# Fitting an antibody to a histidine-rich surface

How do you grip a surface where histidines, charged side chains, polar loops and an exposed phenylalanine sit close together? Each polar group a binder covers gives up water and needs something in return. That is the problem posed by this site on an inclusion body protein from Flavobacterium.

The target, possibly one domain of the protein: MADVIVTLHVDTSKISEKNVDSCSNFGQEPGISNEDFSTLAKVGDTIIWKGVSSSTPETDIVNITKVHHHSGNNVFKEDNMKGHGHPEKVSAAVKKDTNGNHETYTLFFTVYNGEKKRGGQYHIDPKLAINP

The starting antibody Fv: VH: DVQLQESGPSLVKPSQTLSLTCSVTGDSITRIELSWIRKFPGNRLEYMGYVNYGGNAKYNPSLKSRISITRDTSKNQYYLDLNSVTTEDTATYYCANKKGEYWGQGTLVTVSA VL: DIVLTQSPATLSVTPGNSVSLSCRASQSDSDLAHWYQQKSHESPRLLIKYNTFRESGIPSRFSGSGSGTDFTLSINSVETEDFGMYFCQQEKNGLATFGGGTKLEIK

Modelled complex:
């Protein structure tokens, strides 16, 4: 049993609804898109999603507000896992494997420049693969 | 640009199997999850099921064991089989990616004696 | 099983006026709805995903709102090309359910 940390890095100085993919990453190798980024974990692990500002980490906040499952066998307890805390993070225990497949989920987040909310809500659709 | 196109017979007799093909261009179907949806006369939509990235299908329980959704990655095609059709299966059949971002043009299938 | 109830079933509007279309879910745990437009002889077209996110290429006069069990599609200043059917949709366990639709027609 382990905690698997997924950190979303966001250029909070430039992000908008039109450039989410170019203004964010999970620390993956160059050439791997956010949609192709896949988190590897095992049944019994806990996945923790958190966000940080890559441009302005001292003042800006990235809240992970929800993780939503929409394909394959749901590996978590429920379809929607809401964020908690300040900054908001999502924590979810892995209950089932993905039977050798990668599955897509949706990651929702909000951004604050200091105390001011920047834009509305944003989303990225990465993947996960869960081993027994 | 991903494009989807449904093909198959426009007329099927009751008790036969309805078989449709969804042909995909512009990407490999190994990167796609694909749904089948039908629209009945009277503008009601019914989600039939989908195939995930690994080729595993999940079906609307209302169709029970009558439905099969499969794919052939070498031909970049998906297939819908619906067994034991009745006139109530008359509908326009669509394939679409699971997120609903791009759809085929649809194909009308009439089930009639 | 999710049931999505759309109201009204038919909405007659003069171009230039604004309208709101309602979708109510039987269960609150889905929390997310999507909206599709289907014009005569066309395939469905995704307008709004995840309650509020307008799909690329969709005019800004379309907007979505709501959470829990109540969802709304708003069309500000309806144009003649907007007439047709509108469907809401939710997913549970990977399977979609569509509402019964609202027909938007010229008054």
């Amino acid at each position: 049993m382990a905690d698997v940390i997924v950190t979303l890095h966001v250029d909070t100085s430039k992000i908008s609804e039109k450039n989410v993919d170019s203004c964010s990453n999970f620390g993956q190798e160059p050439g791997i898109s956010n949609e192709d980024f896949s988190t590897l974990a095992k049944v019994g692990d806990t996945i923790i999603w958190k966000g940080v500002s890559s441009s302005t980490p001292e003042t800006d906040i990235v809240n992970i507000t929800k993780v939503h499952h929409h394909s394959g066998n749901n590996v978590f307890k429920e379809d929607n896992m809401k964020g908690h805390g300040h900054p908001e993070k999502v924590s979810a225990a892995v209950k089932k494997d993905t039977n050798g497949n990668h599955e897509t989920y949706t990651l929702f987040f909000t951004v604050y420049n200091g105390e001011k909310k920047r834009g509305g809500q944003y989303h990225i659709d990465p993947k996960l693969a869960i081993n027994p | 640009d991903v494009q989807l196109q449904e093909s198959g017979p426009s007329l099927v007799k009751p008790s036969q199997t309805l078989s449709l093909t969804c042909s995909v261009t512009g990407d490999s179907i190994t990167r796609i999850e694909l749904s089948w949806i039908r629209k009945f006369p009277g503008n009601r939509l019914e989600y039939m099921g989908y195939v995930n990235y690994g080729g595993n299908a999940k079906y609307n329980p209302s169709l029970k064991s009558r439905i099969s959704i499969t794919r052939d990655t070498s031909k970049n095609q998906y297939y819908l089989d619906l067994n034991s059709v009745t006139t109530e299966d008359t509908a326009t059949y669509y394939c679409a990616n699971k997120k609903g971002e791009y759809w085929g043009q649809g194909t009308l299938v009439t089930v009639s004696a | 099983d999710i049931v999505l109830t759309q109201s009204p079933a038919t909405l007659s509007v003069t171009p230039g006026n604004s309208v709101s279309l309602s979708c109510r879910a039987s269960q609150s745990d889905s929390d997310l709805a999507h909206w599709y437009q289907q014009k005569s002889h066309e395939s469905p077209r995704l307008l709004i995903k995840y309650n509020t996110f307008r799909e690329s290429g969709i005019p800004s006069r379309f907007s979505g709102s709501g959470s829990g069990t109540d969802f709304t599609l708003s069309i500000n200043s309806v144009e003649t090309e907007d007439f047709g059917m509108y469907f809401c949709q939710q997913e549970k366990n990977g399977l979609a359910t569509f509402g019964g639709g609202t027909k938007l027609e010229i008054k």

Every structure and binding outcome here comes from computation rather than experiment. Antibody residues carry VH or VL, target residues have no prefix, and numbering is sequential along each chain.

## VH Y50->F

Problem: VH Y50, in CDR-H2, hydrogen-bonds to the backbone of G72. True or false: phenylalanine is predicted to outperform it.

Solution: False, the two tie, so tyrosine stays. Phenylalanine packs against G72, suggesting that the hydroxyl is dispensable.

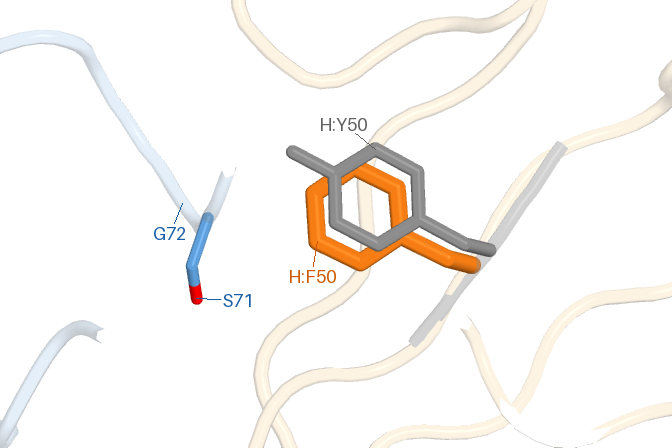
VH Y50->F beside S71 and G72, with the old side chain gray, the new one orange and target residues blue. Throughout, dashed lines are the polar contacts of just the one model drawn; some don't hold up in repeat predictions, and the text doesn't count them.

## VL F53->Y and VL G94->H

Problem: VL F53 (CDR-L2) rests on F108, Q121, Y122 and H123, while VL G94 (CDR-L3) grazes H70. Does this mutant gain or lose predicted affinity?

Solution: It loses a great deal. The histidine finds hydrogen bonds to H69, G72 and D79. The tyrosine bonds to Q121's backbone but keeps only H123 as a packing partner. That lost packing may outweigh the new bonds, though either swap could be responsible.

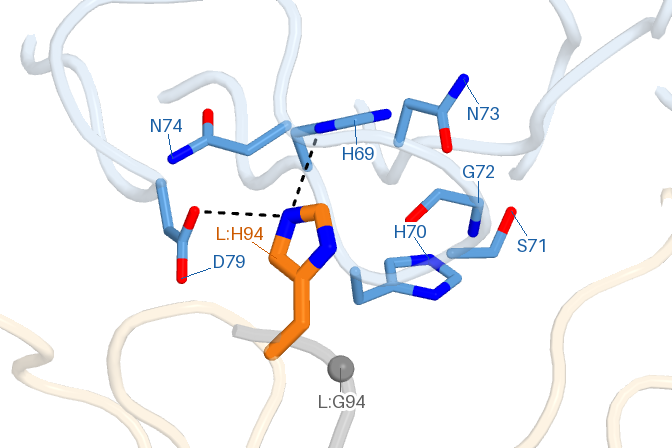
VL G94->H near H69, G72, N73, N74 and D79.

## VH Y53->R

Problem: VH Y53 (CDR-H2) hydrogen-bonds to T104 and lies against T104 and K127. Does arginine improve modelled recognition?

Solution: No, recognition worsens sharply, and no reliable bound arrangement emerges. Replacing a ring with a positive charge beside K127 is a plausible cause.

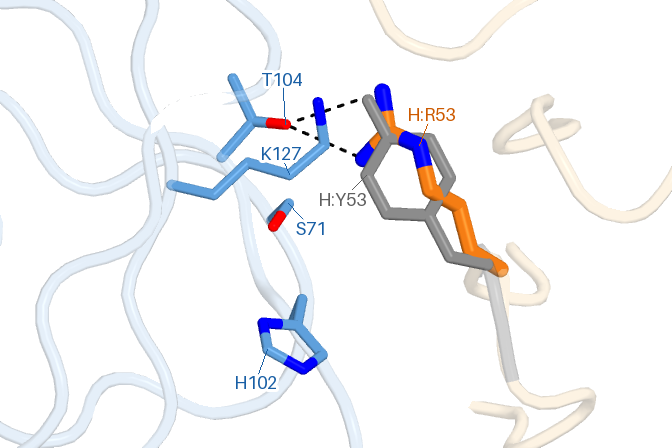
VH Y53->R with H102, T104 and K127.

## VH G54->T and VL G94->S

Problem: These glycines only brush the target, VH G54 (CDR-H2) at N101 and VL G94 at H70. With both swapped, is binding predicted to drop?

Solution: Yes, it drops. The serine's backbone bonds to D79, while threonine remains marginal. Elsewhere, VH E33 gains contacts, but VH Y50 and VH K98 lose hydrogen bonds and VH Y53 leaves K127. The interface seems to shift unfavorably.

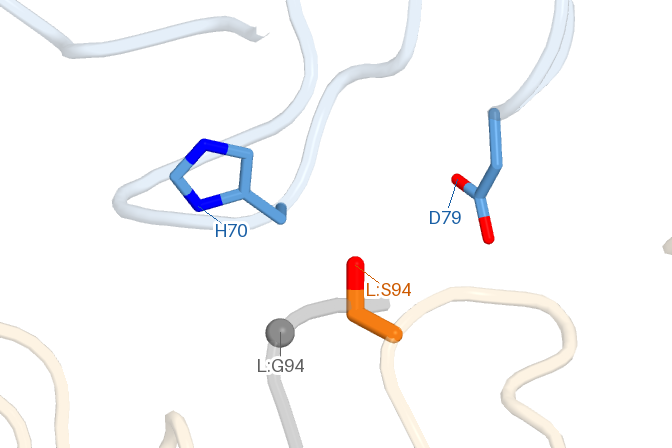
VL G94->S near H70 and D79.

## VH Y53->H and VL S30->R

Problem: VH Y53 covers T104 and K127, and the backbone of VL S30 (CDR-L1) bonds to N80. Is this pair expected to enhance or reduce affinity?

Solution: It is expected to reduce it. Arginine forms a salt bridge with D79 in place of the N80 bond, but histidine hardly reaches H102, T104 or K127. The smaller, more polar ring may cover this patch poorly, though neither swap is tested alone.

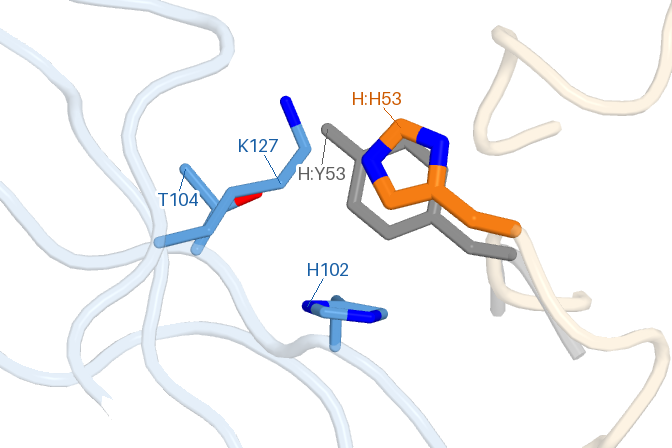
VH Y53->H with H102, T104 and K127.

## VL L32->E

Problem: VL L32 (CDR-L1) nestles against H68 and F108. In the model, can glutamate out-bind it?

Solution: No, it falls far short, with no dependable docking. Burying a carboxylate against these rings probably costs hydration with little compensation.

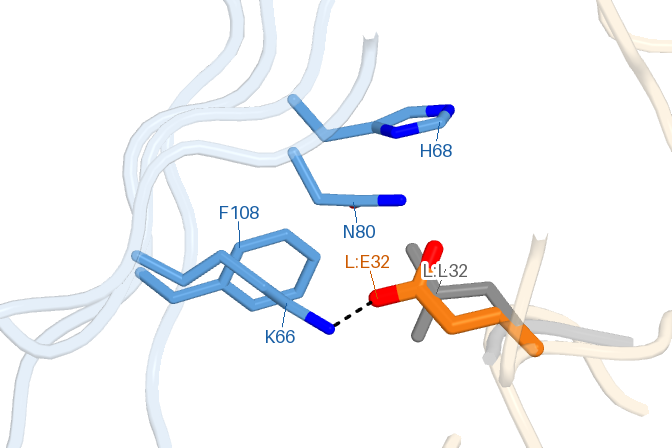
VL L32->E among K66, H68, N80 and F108.

## VH E33->I

Problem: VH E33 (CDR-H1) hydrogen-bonds to S71. True or false: isoleucine is predicted to do better.

Solution: False, it does far worse. Isoleucine touches S71 but cannot accept a hydrogen bond, and VH Y53 shifts from K127 toward N101. The serine apparently needs a polar partner.

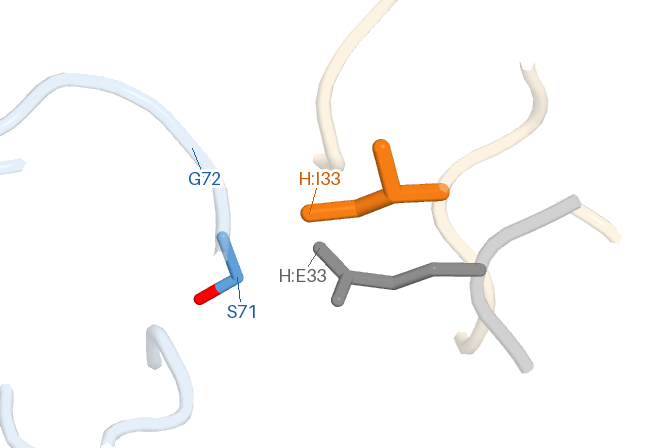
VH E33->I beside S71 and G72.

## VH K98->I and VL D29->Y

Problem: VH K98 (CDR-H3) bonds to H70's backbone and leans on S71, while the backbone of VL D29 (CDR-L1) bonds to N80. Is affinity computed to be gained or lost?

Solution: It is lost. Tyrosine packs against and bonds to D79, but isoleucine scarcely meets H70, and the salt bridge from VL D31 to K66 disappears. Losses on both chains probably outweigh the gain.

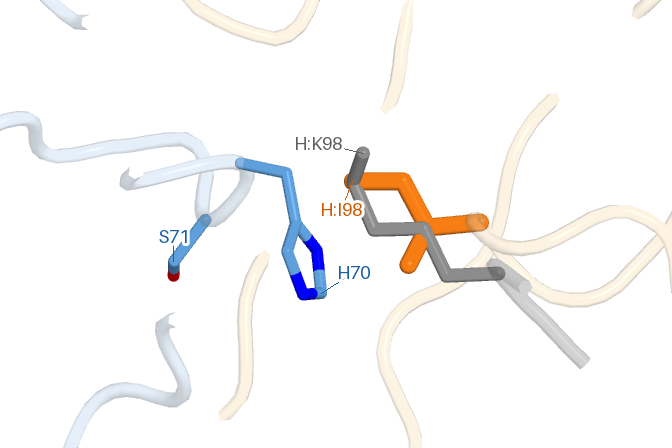
VH K98->I near H70 and S71.

## VH Y53->F and VH K58->L

Problem: VH Y53 packs against T104 and K127 and hydrogen-bonds to T104, while VH K58 (CDR-H2) skims G72. Does this pair improve predicted recognition?

Solution: Yes, and it becomes the best design so far. Phenylalanine keeps the packing without the hydrogen bond, and leucine only grazes G72 and N73. Given the arginine and histidine mutants, VH 53 seems to suit a six-membered aromatic ring, but the credit cannot be split between these swaps.

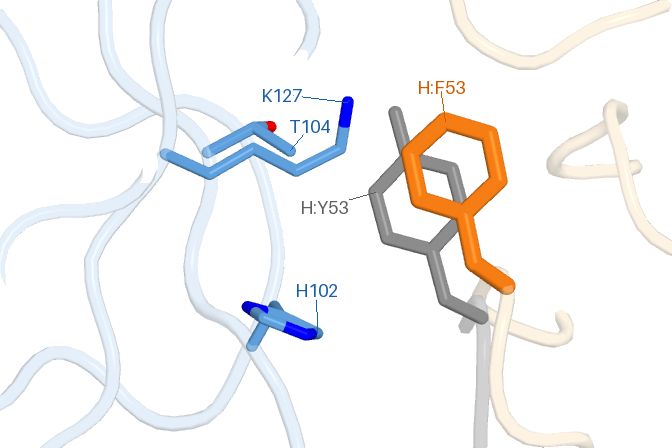
VH Y53->F with H102, T104 and K127.

## VH N52->M

Problem: VH N52 (CDR-H2) makes only glancing contact with N101. Assume methionine replaces it. Is binding predicted to drop?

Solution: No, it rises, and the swap is carried forward. Methionine settles against G72 and N101, its longer, flexible side chain probably filling space between two target loops.

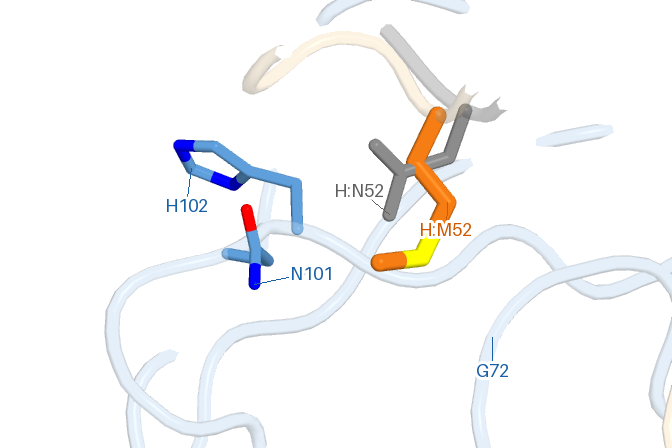
VH N52->M near G72, N101 and H102.

## VH M52->Q and VH G54->N

Problem: VH M52 spans G72 and N101, while VH G54 hardly touches N101. Is this mutant expected to enhance or reduce affinity?

Solution: Neither is expected, so the best design so far stands. Both new residues pack against and bond to N101, the asparagine through its backbone, but the G72 packing is gone. Gains and losses may cancel.

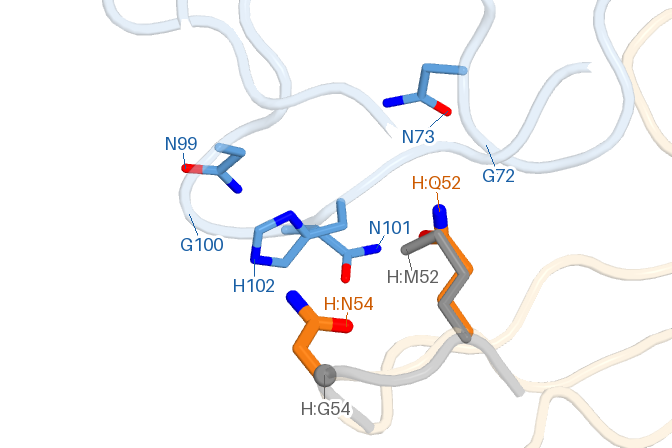
VH M52->Q and VH G54->N near G72, G100, N101 and H102.

## VL Y50->R

Problem: VL Y50 (CDR-L2) bonds to T106 and lies across T106, F108 and H123. Can arginine out-bind it in the model?

Solution: No, it falls short, despite hydrogen bonds to T106 and H123 and a salt bridge with D125. Packing on H123 is lost, and CDR-L1 contacts rearrange. An aromatic face may serve this patch better than a charge.

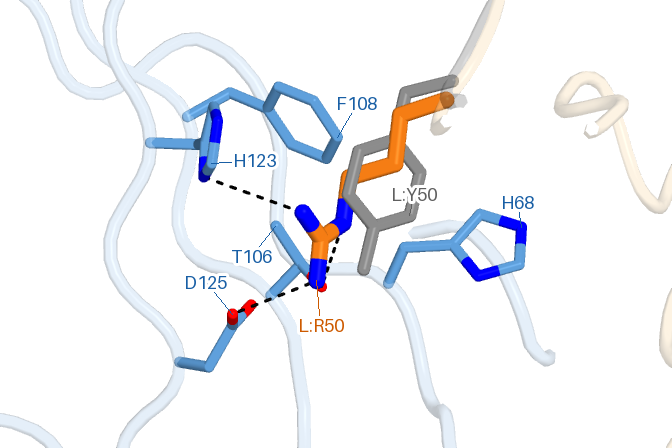
VL Y50->R with T106, F108, H123 and D125.

## VH N56->H and VL E91->I

Problem: VH N56 (CDR-H2) sits at the fringe of N101, and VL E91 (CDR-L3) hydrogen-bonds to H70. True or false: this mutant is predicted to outperform the best design so far.

Solution: False, it underperforms. Histidine stays peripheral, isoleucine merely packs against H70, and VH contacts with S71, T104 and D125 loosen. The missing H70 bond is a likely, though unisolated, cause.

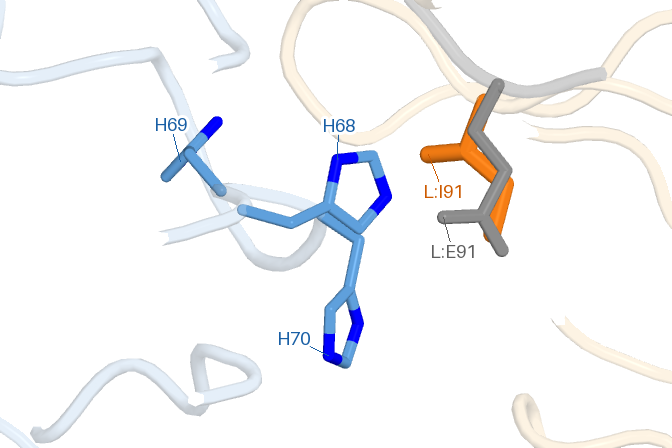
VL E91->I beside H68, H69 and H70.

## VL N93->D

Problem: VL N93 (CDR-L3) bonds to D79 through its backbone. Does aspartate gain or lose predicted affinity?

Solution: Neither, so asparagine stays. The backbone bond survives, which may explain why a like charge near D79 is tolerated.

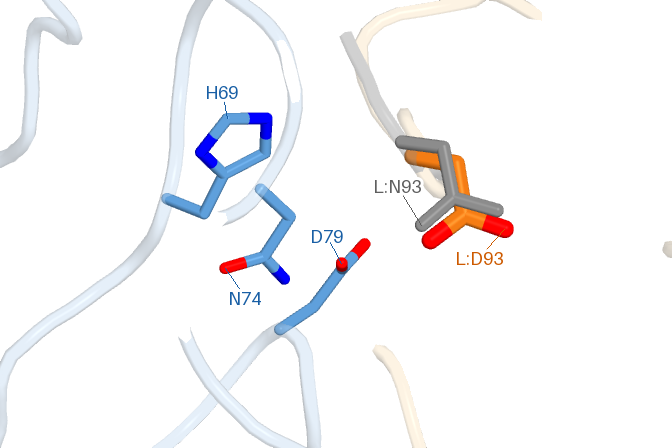
VL N93->D near H69, N74 and D79.

## VL D29->E and VL Y50->W

Problem: VL D29 now only brushes D79 and N80, while VL Y50 bonds to T106 and covers T106, F108 and H123. Does this pair improve modelled recognition?

Solution: No, recognition is about the same, and neither swap is kept. The glutamate's backbone bonds to N80. Tryptophan loses the T106 bond but keeps all three packing partners, consistent with a preference for aromatic coverage.

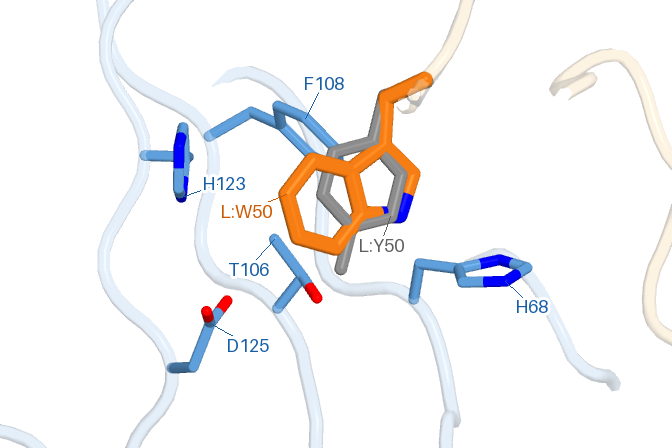
VL Y50->W with T106, F108 and H123.

## VH G54->N

Problem: VH G54 still has little contact with N101. Assume asparagine comes in, this time alongside VH M52. Is binding predicted to drop?

Solution: No, it rises, and the swap is kept. Asparagine packs against N101 and bonds to it through its backbone. Neighboring VH F53 gains its own backbone bond to N101 and reaches H102. The two loops seem to fit more closely, and the earlier tie suggests that VH M52->Q offset this benefit.

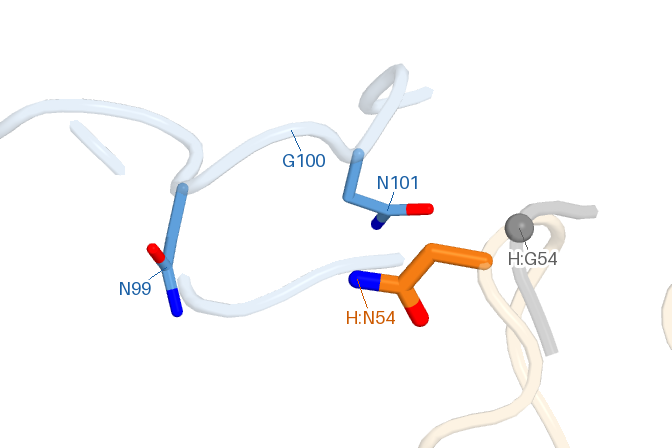
VH G54->N beside N99, G100 and N101.

## What this target wants

The overall best design carries VH N52->M, VH Y53->F, VH G54->N and VH K58->L, all in CDR-H2. It is predicted to bind far better than the start, with a confidently modelled interface.

Its sequence: VH: DVQLQESGPSLVKPSQTLSLTCSVTGDSITRIELSWIRKFPGNRLEYMGYVMFNGNALYNPSLKSRISITRDTSKNQYYLDLNSVTTEDTATYYCANKKGEYWGQGTLVTVSA VL: DIVLTQSPATLSVTPGNSVSLSCRASQSDSDLAHWYQQKSHESPRLLIKYNTFRESGIPSRFSGSGSGTDFTLSINSVETEDFGMYFCQQEKNGLATFGGGTKLEIK

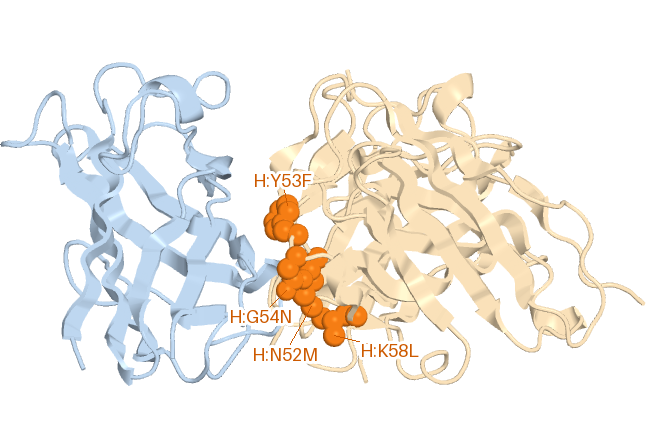
The final complex, with the target pale blue, the binder pale orange and the changed side chains as orange spheres.

The predictions favor a close fit around N101, with methionine at VH 52, asparagine at VH 54 and an aromatic ring at VH 53 over T104 and K127. Around F108, they favor nonpolar cover from leucine at VL 32, an aromatic at VL 50 and probably phenylalanine at VL 53.

At H70 and S71, they favor polar partners: VH E33 most clearly, with VH K98 and VL E91 supported only by paired swaps. The final model also has salt bridges from VH K99 to E35 and D125, and from VL D31 to K66.

The swaps to avoid, by these predictions, put charges at VH 53, VL 32 or VL 50, or replace those polar partners with isoleucine. Extra bonds to D79 bring no net gain in any mutant that adds them.